The binder, a nanobody, covers a mostly helical surface of an EthD domain-containing protein from Diaporthales, along with nearby loop and strand residues.

Target sequence: MASTTSHVTVLYPNKEGYKFDMDYYLKKHMPLVQDKWGSFGLKQYYVTDLRGEDQPYTVTCTLVWEGGLEGFAKGVEAAGAEVMGDVSNFSSEQPLLIKGSVVGTMN

Starting nanobody: QVQLVESGGGLVQSGDSLRLSCTASGRIDSNYYLGWYRQAPGKRRELVADISYAGKTNYADSVKGRFTISRDNTKDTVYLQMNSLKPEDTAVYYCNAFDSETMPQYWGKGTQVTVSS

Folding the sequences together gives this model.
Amino acid sequence: MASTTSHVTVLYPNKEGYKFDMDYYLKKHMPLVQDKWGSFGLKQYYVTDLRGEDQPYTVTCTLVWEGGLEGFAKGVEAAGAEVMGDVSNFSSEQPLLIKGSVVGTMN
Amino acid sequence: QVQLVESGGGLVQSGDSLRLSCTASGRIDSNYYLGWYRQAPGKRRELVADISYAGKTNYADSVKGRFTISRDNTKDTVYLQMNSLKPEDTAVYYCNAFDSETMPQYWGKGTQVTVSS
């Protein structure tokens, strides 16, 4: 059966006066995400700190989903409100989400 | 845009009941979850309960059996029936709308619930 690895990337906008609590994000929010969504195919995540750079976003998180985006959709149905409701605890900005299938890798 | 207006908060004694309501304005489609969160001073905002358009509910463990969430889709209103209130339930209660298709959150300004011993 062919792998249908997909990415969901969460992007926090770089707006003047933004607030982002990275410690809460790494120690509280991402463990919540793993707890709620791990059983739906979330296998890995990467948090990238873009702060201190003149870039359109301050923080990103790429969520790696084995079995495609159907697992993500089921995760949103099961606990999406709770996961996204926690954003107010660490970010002044609502994130953007982009998603798609992985169609190429190196090696 | 979605705006949310809560009502029903107040000061009650331990063991009492309160009913919160929250009316959403704007477009509430079948993809919206409505819910209640609470925040006590010095604590993070935490889920109390949420409910899908179809009526599927989710509750925090601390309120299971005591609180009941419901929604009236014809009035775009979500309710929280809070029974057997404890001092630990003291918090500002926030109404929330979550668009599960596009992922934004909308929040009310909150209503204070205070439970005296």
């Amino acid at each position: 059966m062919a792998s249908t690895t997909s990415h969901v990337t969460v992007l926090y906008p770089n707006k003047e006066g933004y607030k982002f609590d990275m410690d809460y994000y790494l120690k509280k929010h991402m463990p919540l995400v793993q707890d709620k969504w791990g059983s739906f195919g979330l296998k890995q995540y990467y948090v990238t700190d873009l702060r201190g750079e003149d870039q359109p976003y301050t923080v990103t998180c790429t969520l790696v989903w084995e079995g495609g985006l159907e697992g993500f959709a089921k995760g949103v149905e099961a606990a999406g409100a709770e996961v996204m409701g926690d954003v107010s605890n660490f970010s002044s900005e609502q994130p953007l989400l982009i998603k798609g299938s992985v169609v190429g890798t190196m090696n | 845009q979605v705006q949310l207006v809560e009502s029903g908060g107040g000061l009650v004694q331990s063991g009492d009941s309160l009913r919160l309501s929250c009316t959403a304005s704007g477009r509430i489609d079948s993809n919206y979850y409505l819910g209640w969160y609470r925040q006590a001073p010095g604590k993070r905002r935490e889920l109390v309960a949420d409910i899908s358009y179809a009526g599927k509910t989710n509750y925090a463990d601390s309120v299971k059996g005591r609180f009941t969430i419901s929604r009236d889709n014809t009035k775009d209103t979500v309710y929280l029936q809070m029974n057997s209130l404890k001092p630990e339930d003291t918090a500002v209660y926030y109404c929330n709308a979550f668009d599960s298709e596009t992922m934004p959150q909308y929040w009310g300004k909150g209503t204070q619930v205070t439970v005296s011993s």

All structures and outcomes here are computed rather than measured, so read every effect on binding as a prediction. Numbering is sequential along each chain, not an antibody scheme. Each variant is built on and compared with the current lead, initially the starting nanobody.

What does N58L do in CDR2?

Result: It ranks far worse. Binder Asn58 only grazes target Glu82, and with leucine the nanobody cannot be placed reliably. A hydrophobic group may be a poor neighbor for that carboxylate.

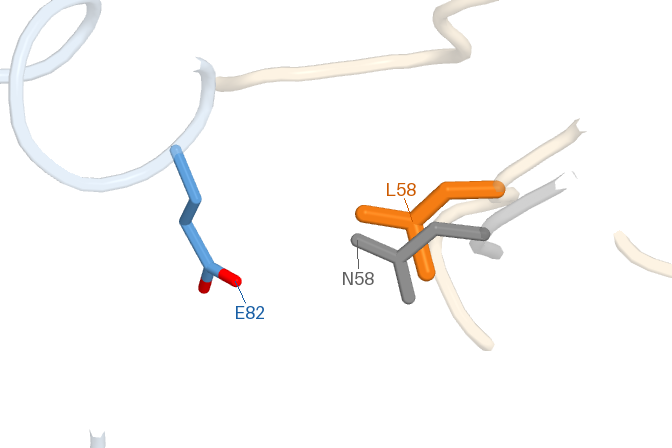
N58L beside target Glu82, with the old side chain gray, the new one orange and target residues blue. The close-ups each come from a single predicted structure, whose polar contacts are dashed; a bond that most other predictions lack is treated as absent in the text.

How does Y33F + K56R, spanning CDR1 and CDR2, fare?

Result: The pair outperforms in silico and becomes the current lead. Binder Tyr33 hydrogen-bonds to the backbone of target Glu77 and rests on Ala81; phenylalanine, lacking the hydroxyl, lies against both. Binder Lys56 has no stable contact, whereas arginine reaches Glu77 with a backbone hydrogen bond and a salt bridge. This variant alone cannot divide the credit.

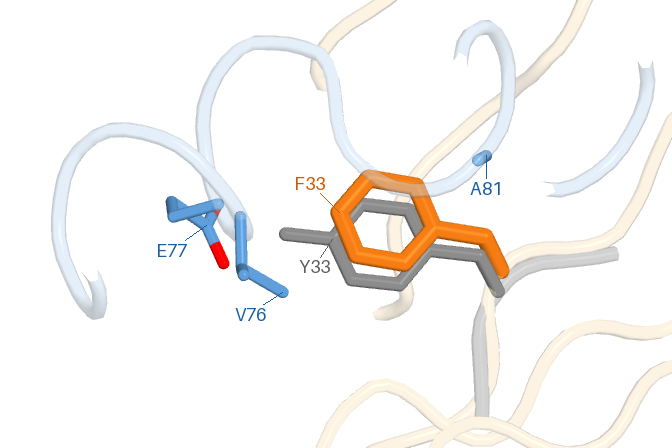
Y33F with target Val76, Glu77 and Ala81.

What follows from Q105V in CDR3?

Result: It is predicted to be advantageous and is carried forward. Valine gives up glutamine's hydrogen bond to the backbone of target Gly85, but still touches target Met84 and bonds through its own backbone to target Gln94. A compact hydrophobic side chain may suit the methionine better.

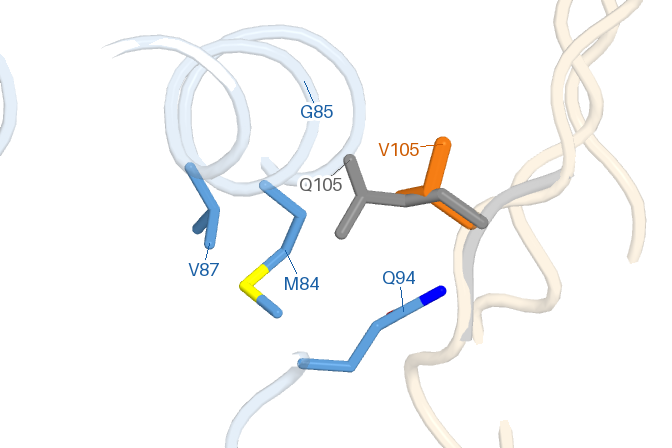
Q105V with target Met84, Gly85, Val87 and Gln94.

How does F98M in CDR3 compare?

Result: This edit is computed to be strongly unfavorable. Binder Phe98 lies across target Val76, Gly80, Ala81 and Met84, and methionine loses Val76. The small glycine and alanine probably leave a flat patch that a rigid ring covers better than a flexible chain.

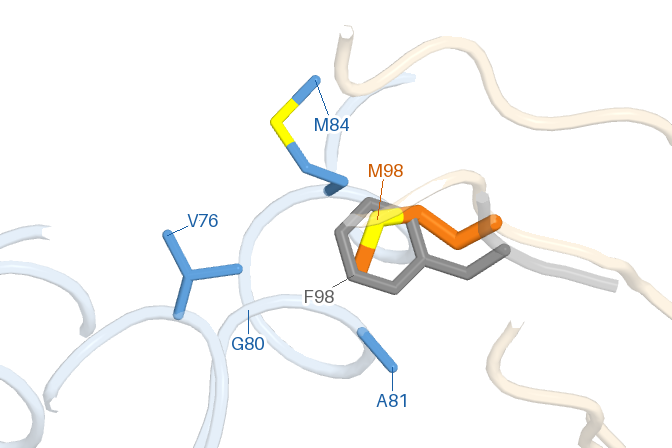
F98M with target Val76, Gly80, Ala81 and Met84.

What happens with S100F, also in CDR3?

Result: The variant underperforms badly in silico. Serine and phenylalanine both merely brush target Val76, so the contacts do not explain the drop.

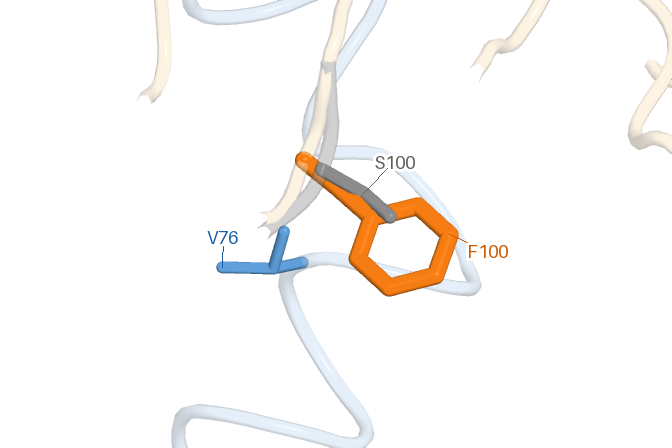
S100F beside target Val76.

Where does S52A + F98L rank?

Result: It ranks far worse. Binder position 52, in CDR2, skims target Glu77 either way. Leu98 keeps target Gly80, Ala81 and Met84 but, like methionine, misses Val76. That makes F98L the likelier cause, though it is not isolated.

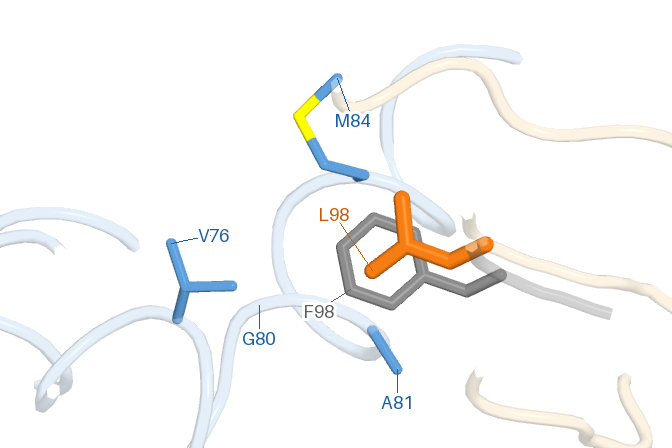
F98L with target Val76, Gly80, Ala81 and Met84.

What does the reversal R56K do?

Result: It is predicted to be tolerated, ranking about level, and the current lead keeps Arg56. Lysine loses the salt bridge, hydrogen bond and packing with target Glu77. These apparently add little, which suggests that Y33F supplies the gain in the earlier pair.

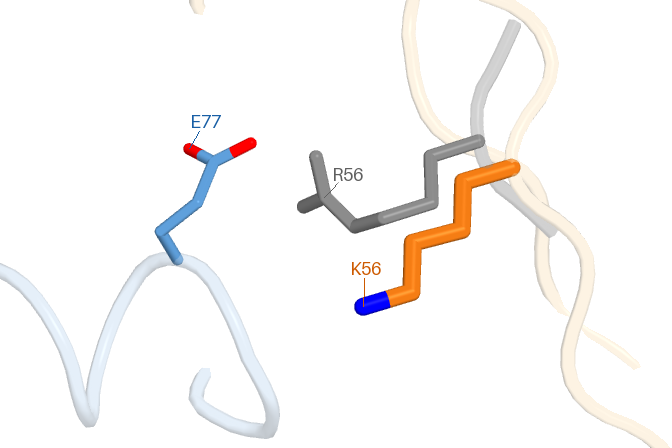
R56K beside target Glu77.

How does F98M + V105T perform?

Result: The combination is expected to reduce affinity sharply. Binder Thr105, shaped much like valine, preserves the contacts with target Met84 and Gln94, while binder Met98 again loses target Val76. F98M alone causes a large drop, so threonine's own effect is unclear.

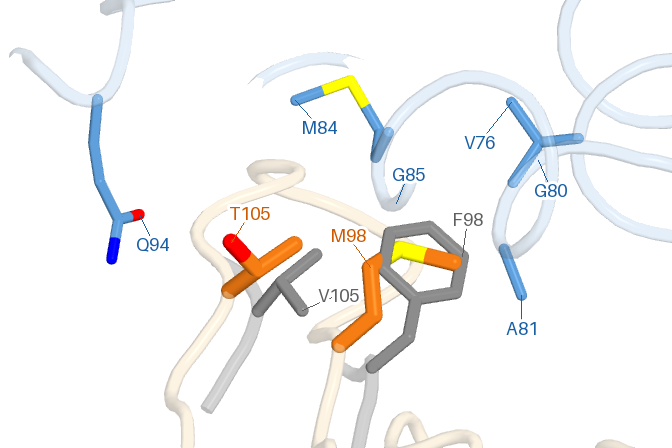
F98M + V105T with target Val76, Gly80, Ala81, Met84 and Gln94.

What comes of F33Y + F98A?

Result: It is predicted to be severely damaging, and no dependable binding arrangement emerges. Alanine removes the ring that covers the target from Val76 to Met84. This probably matters more than restoring binder Tyr33, which the starting interface accommodates.

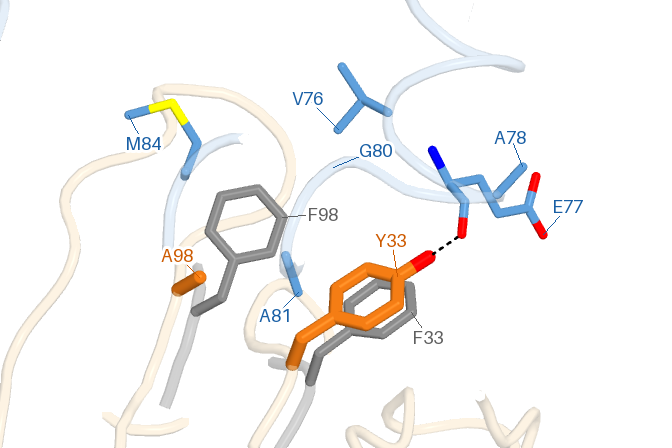
F33Y + F98A with target Val76, Glu77, Gly80, Ala81 and Met84.

What is the effect of E101R + P104L in CDR3?

Result: The pair ranks better, and both edits join the current lead. Binder Pro104 scarcely reaches target Gln94, whereas the longer leucine settles against it. Binder position 101 has no lasting contact with either charge. The added packing is a plausible cause, but the charge reversal or a freer backbone could also contribute.

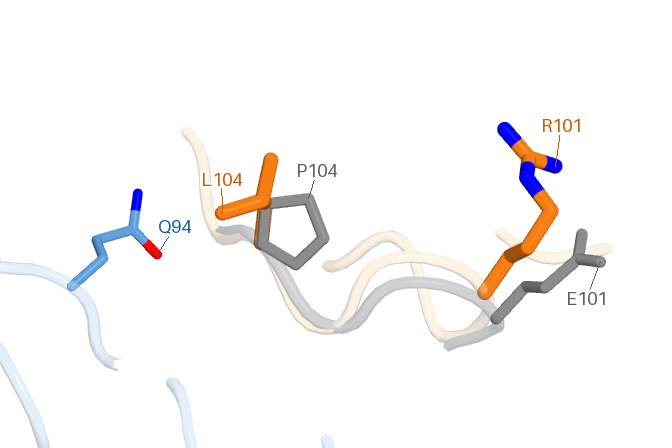
E101R + P104L with target Gln94.

How does F98H fare?

Result: Histidine underperforms by a wide margin in silico. The phenylalanine's contacts with target Val76, Gly80, Ala81 and Met84 give way to an uncertain placement. A smaller, polar ring seems a poor match for this nonpolar patch.

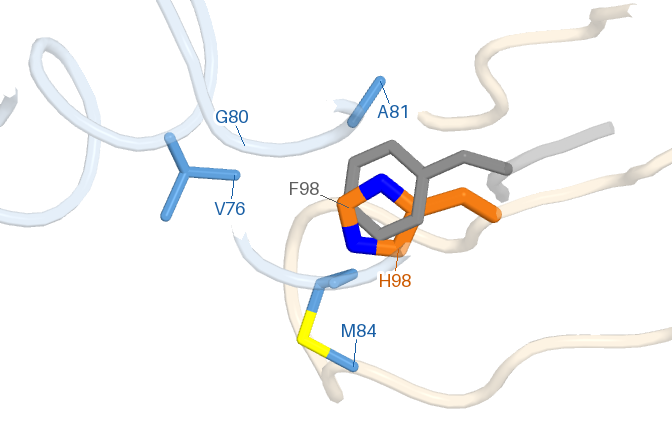
F98H with target Val76, Gly80, Ala81 and Met84.

What does N58R + L104M bring?

Result: It is computed to be unfavorable. In the current lead, binder Asn58 hydrogen-bonds to target Glu82. Arginine instead forms a salt bridge there, bonds to the backbone of target Ala78 and touches Ala79. Binder Met104 retains the packing on target Gln94. The contacts show no clear cause, and either edit could be responsible.

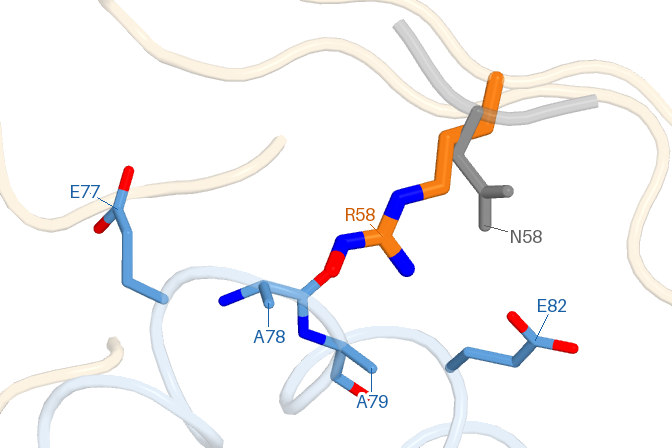
N58R with target Glu77, Ala78, Ala79 and Glu82.

Where does F98R stand?

Result: It ranks far worse, with no trustworthy model of the complex. Arginine would bring a charge to the nonpolar target patch between Val76 and Met84, where shedding its water is probably costly.

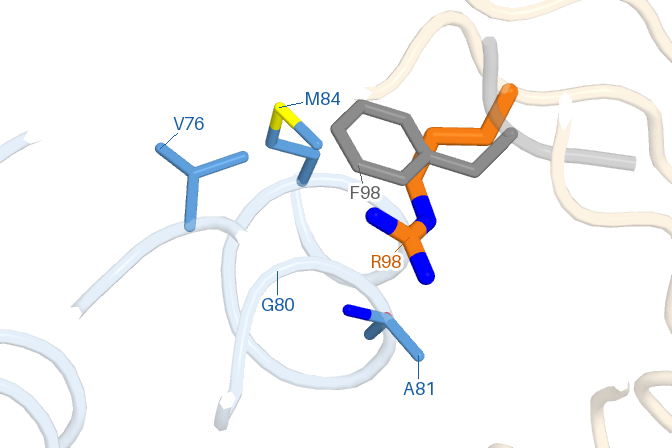
F98R with target Val76, Gly80, Ala81 and Met84.

What happens with M103P + L104M in CDR3?

Result: A large reduction in affinity is expected. Binder Met103 nestles against target Val76, Met84 and Leu97, while proline reaches only Leu97 and may also constrain the loop. Binder Met104 still meets target Gln94, so M103P is the likelier cause, although untested alone.

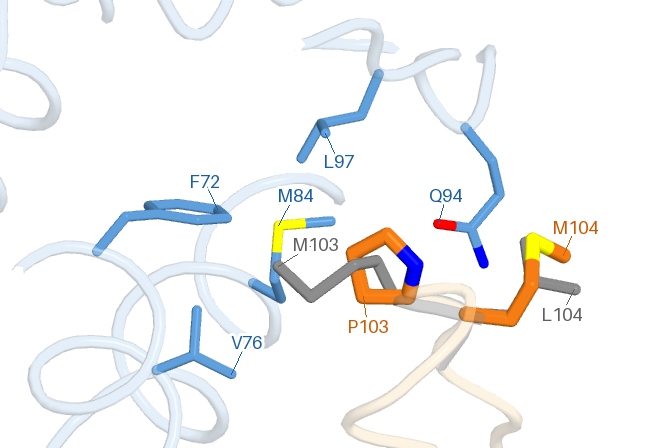
M103P + L104M with target Phe72, Val76, Met84, Gln94 and Leu97.

How does F33A + N58Q compare?

Result: The pair is predicted to be tolerated, with no clear change, and is not adopted. Binder Gln58 preserves the hydrogen bond to target Glu82. Binder Ala33 loses target Glu77 and only skims Ala81, and binder Tyr37 loses its bond to the Ala81 backbone. Those contacts may be dispensable, or glutamine may compensate.

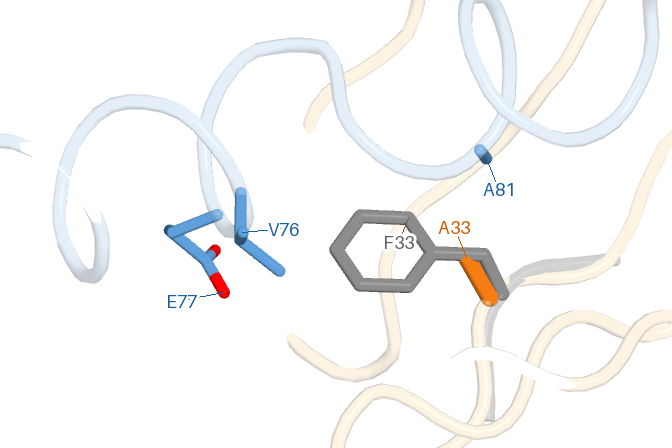
F33A with target Val76, Glu77 and Ala81.

What does R56I + N58R do in CDR2?

Result: It is computed to be highly unfavorable. Binder Arg56 now bonds to the backbone of target Glu77 and leans on Ala78; isoleucine does neither. Binder Arg58 trades the bond to target Glu82 for one to the Ala78 backbone, and binder Leu104 loses its packing on target Gln94. Since lysine at 56 sheds contacts without penalty, the other losses or isoleucine's branched, hydrophobic character may matter more.

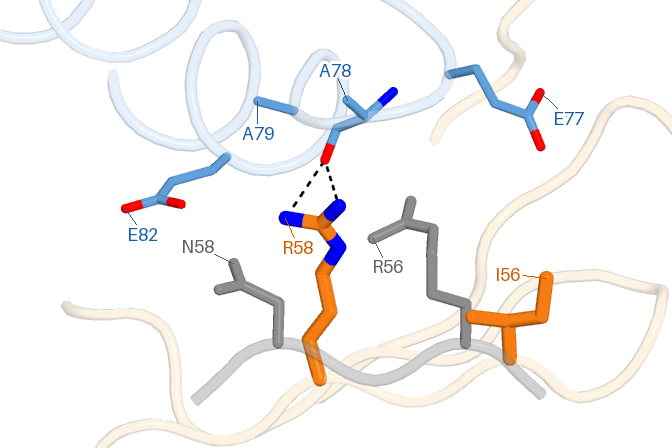
R56I + N58R with target Glu77, Ala78, Ala79 and Glu82.

How does Y32F + R56K perform?

Result: It ranks about the same, leaving the current lead in place. Binder position 32, in CDR1, makes no persistent contact with either ring. Lys56 gives up arginine's contacts with target Glu77 and Ala78, again suggesting that they are optional.

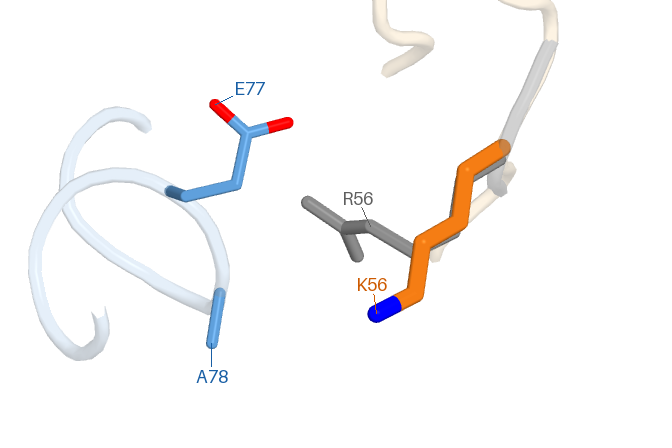
R56K with target Glu77 and Ala78.

The best design overall carries Y33F + K56R + E101R + P104L + Q105V. It ranks far better than the start, and its interface is predicted with confidence.

Final nanobody: QVQLVESGGGLVQSGDSLRLSCTASGRIDSNYFLGWYRQAPGKRRELVADISYAGRTNYADSVKGRFTISRDNTKDTVYLQMNSLKPEDTAVYYCNAFDSRTMLVYWGKGTQVTVSS

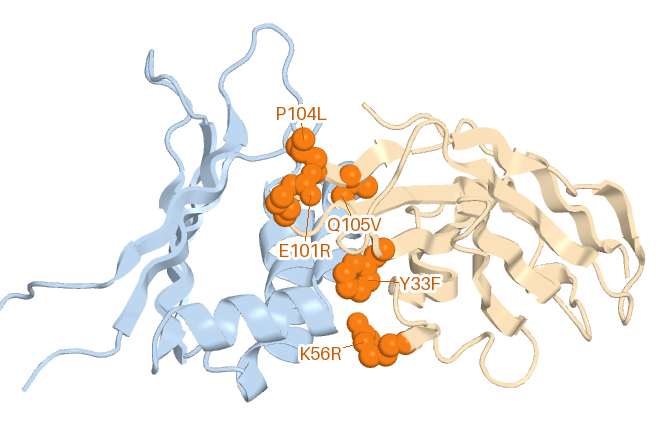
The final complex, with the target pale blue, the binder pale orange and side chains that differ from the start as orange spheres.

The predictions favor a binder whose CDR3 covers the target's nonpolar patch of Val76, Gly80, Ala81, Met84 and Leu97. Binder Phe98 is the clearest preference, since every variant replacing it ranks far worse. Binder Met103 appears to supply useful hydrophobic reach, and valine is preferred to glutamine at 105. Leu104 adds packing on target Gln94, though its benefit is seen only together with Arg101.

At the edge, the predictions favor a neutral amide at binder position 58, facing target Glu82. Phenylalanine seems preferable to tyrosine at 33, although alanine is tolerated alongside Gln58, and 56 accepts arginine or lysine. Binder framework residues Tyr37, Arg44, Arg45, Leu47 and Trp107 also meet the target, but their preferences are untested. The models argue against smaller, flexible or polar replacements at 98, phenylalanine at 100 and leucine at 58. On the weaker evidence of paired edits, they also disfavor proline at 103, arginine at 58 and isoleucine at 56.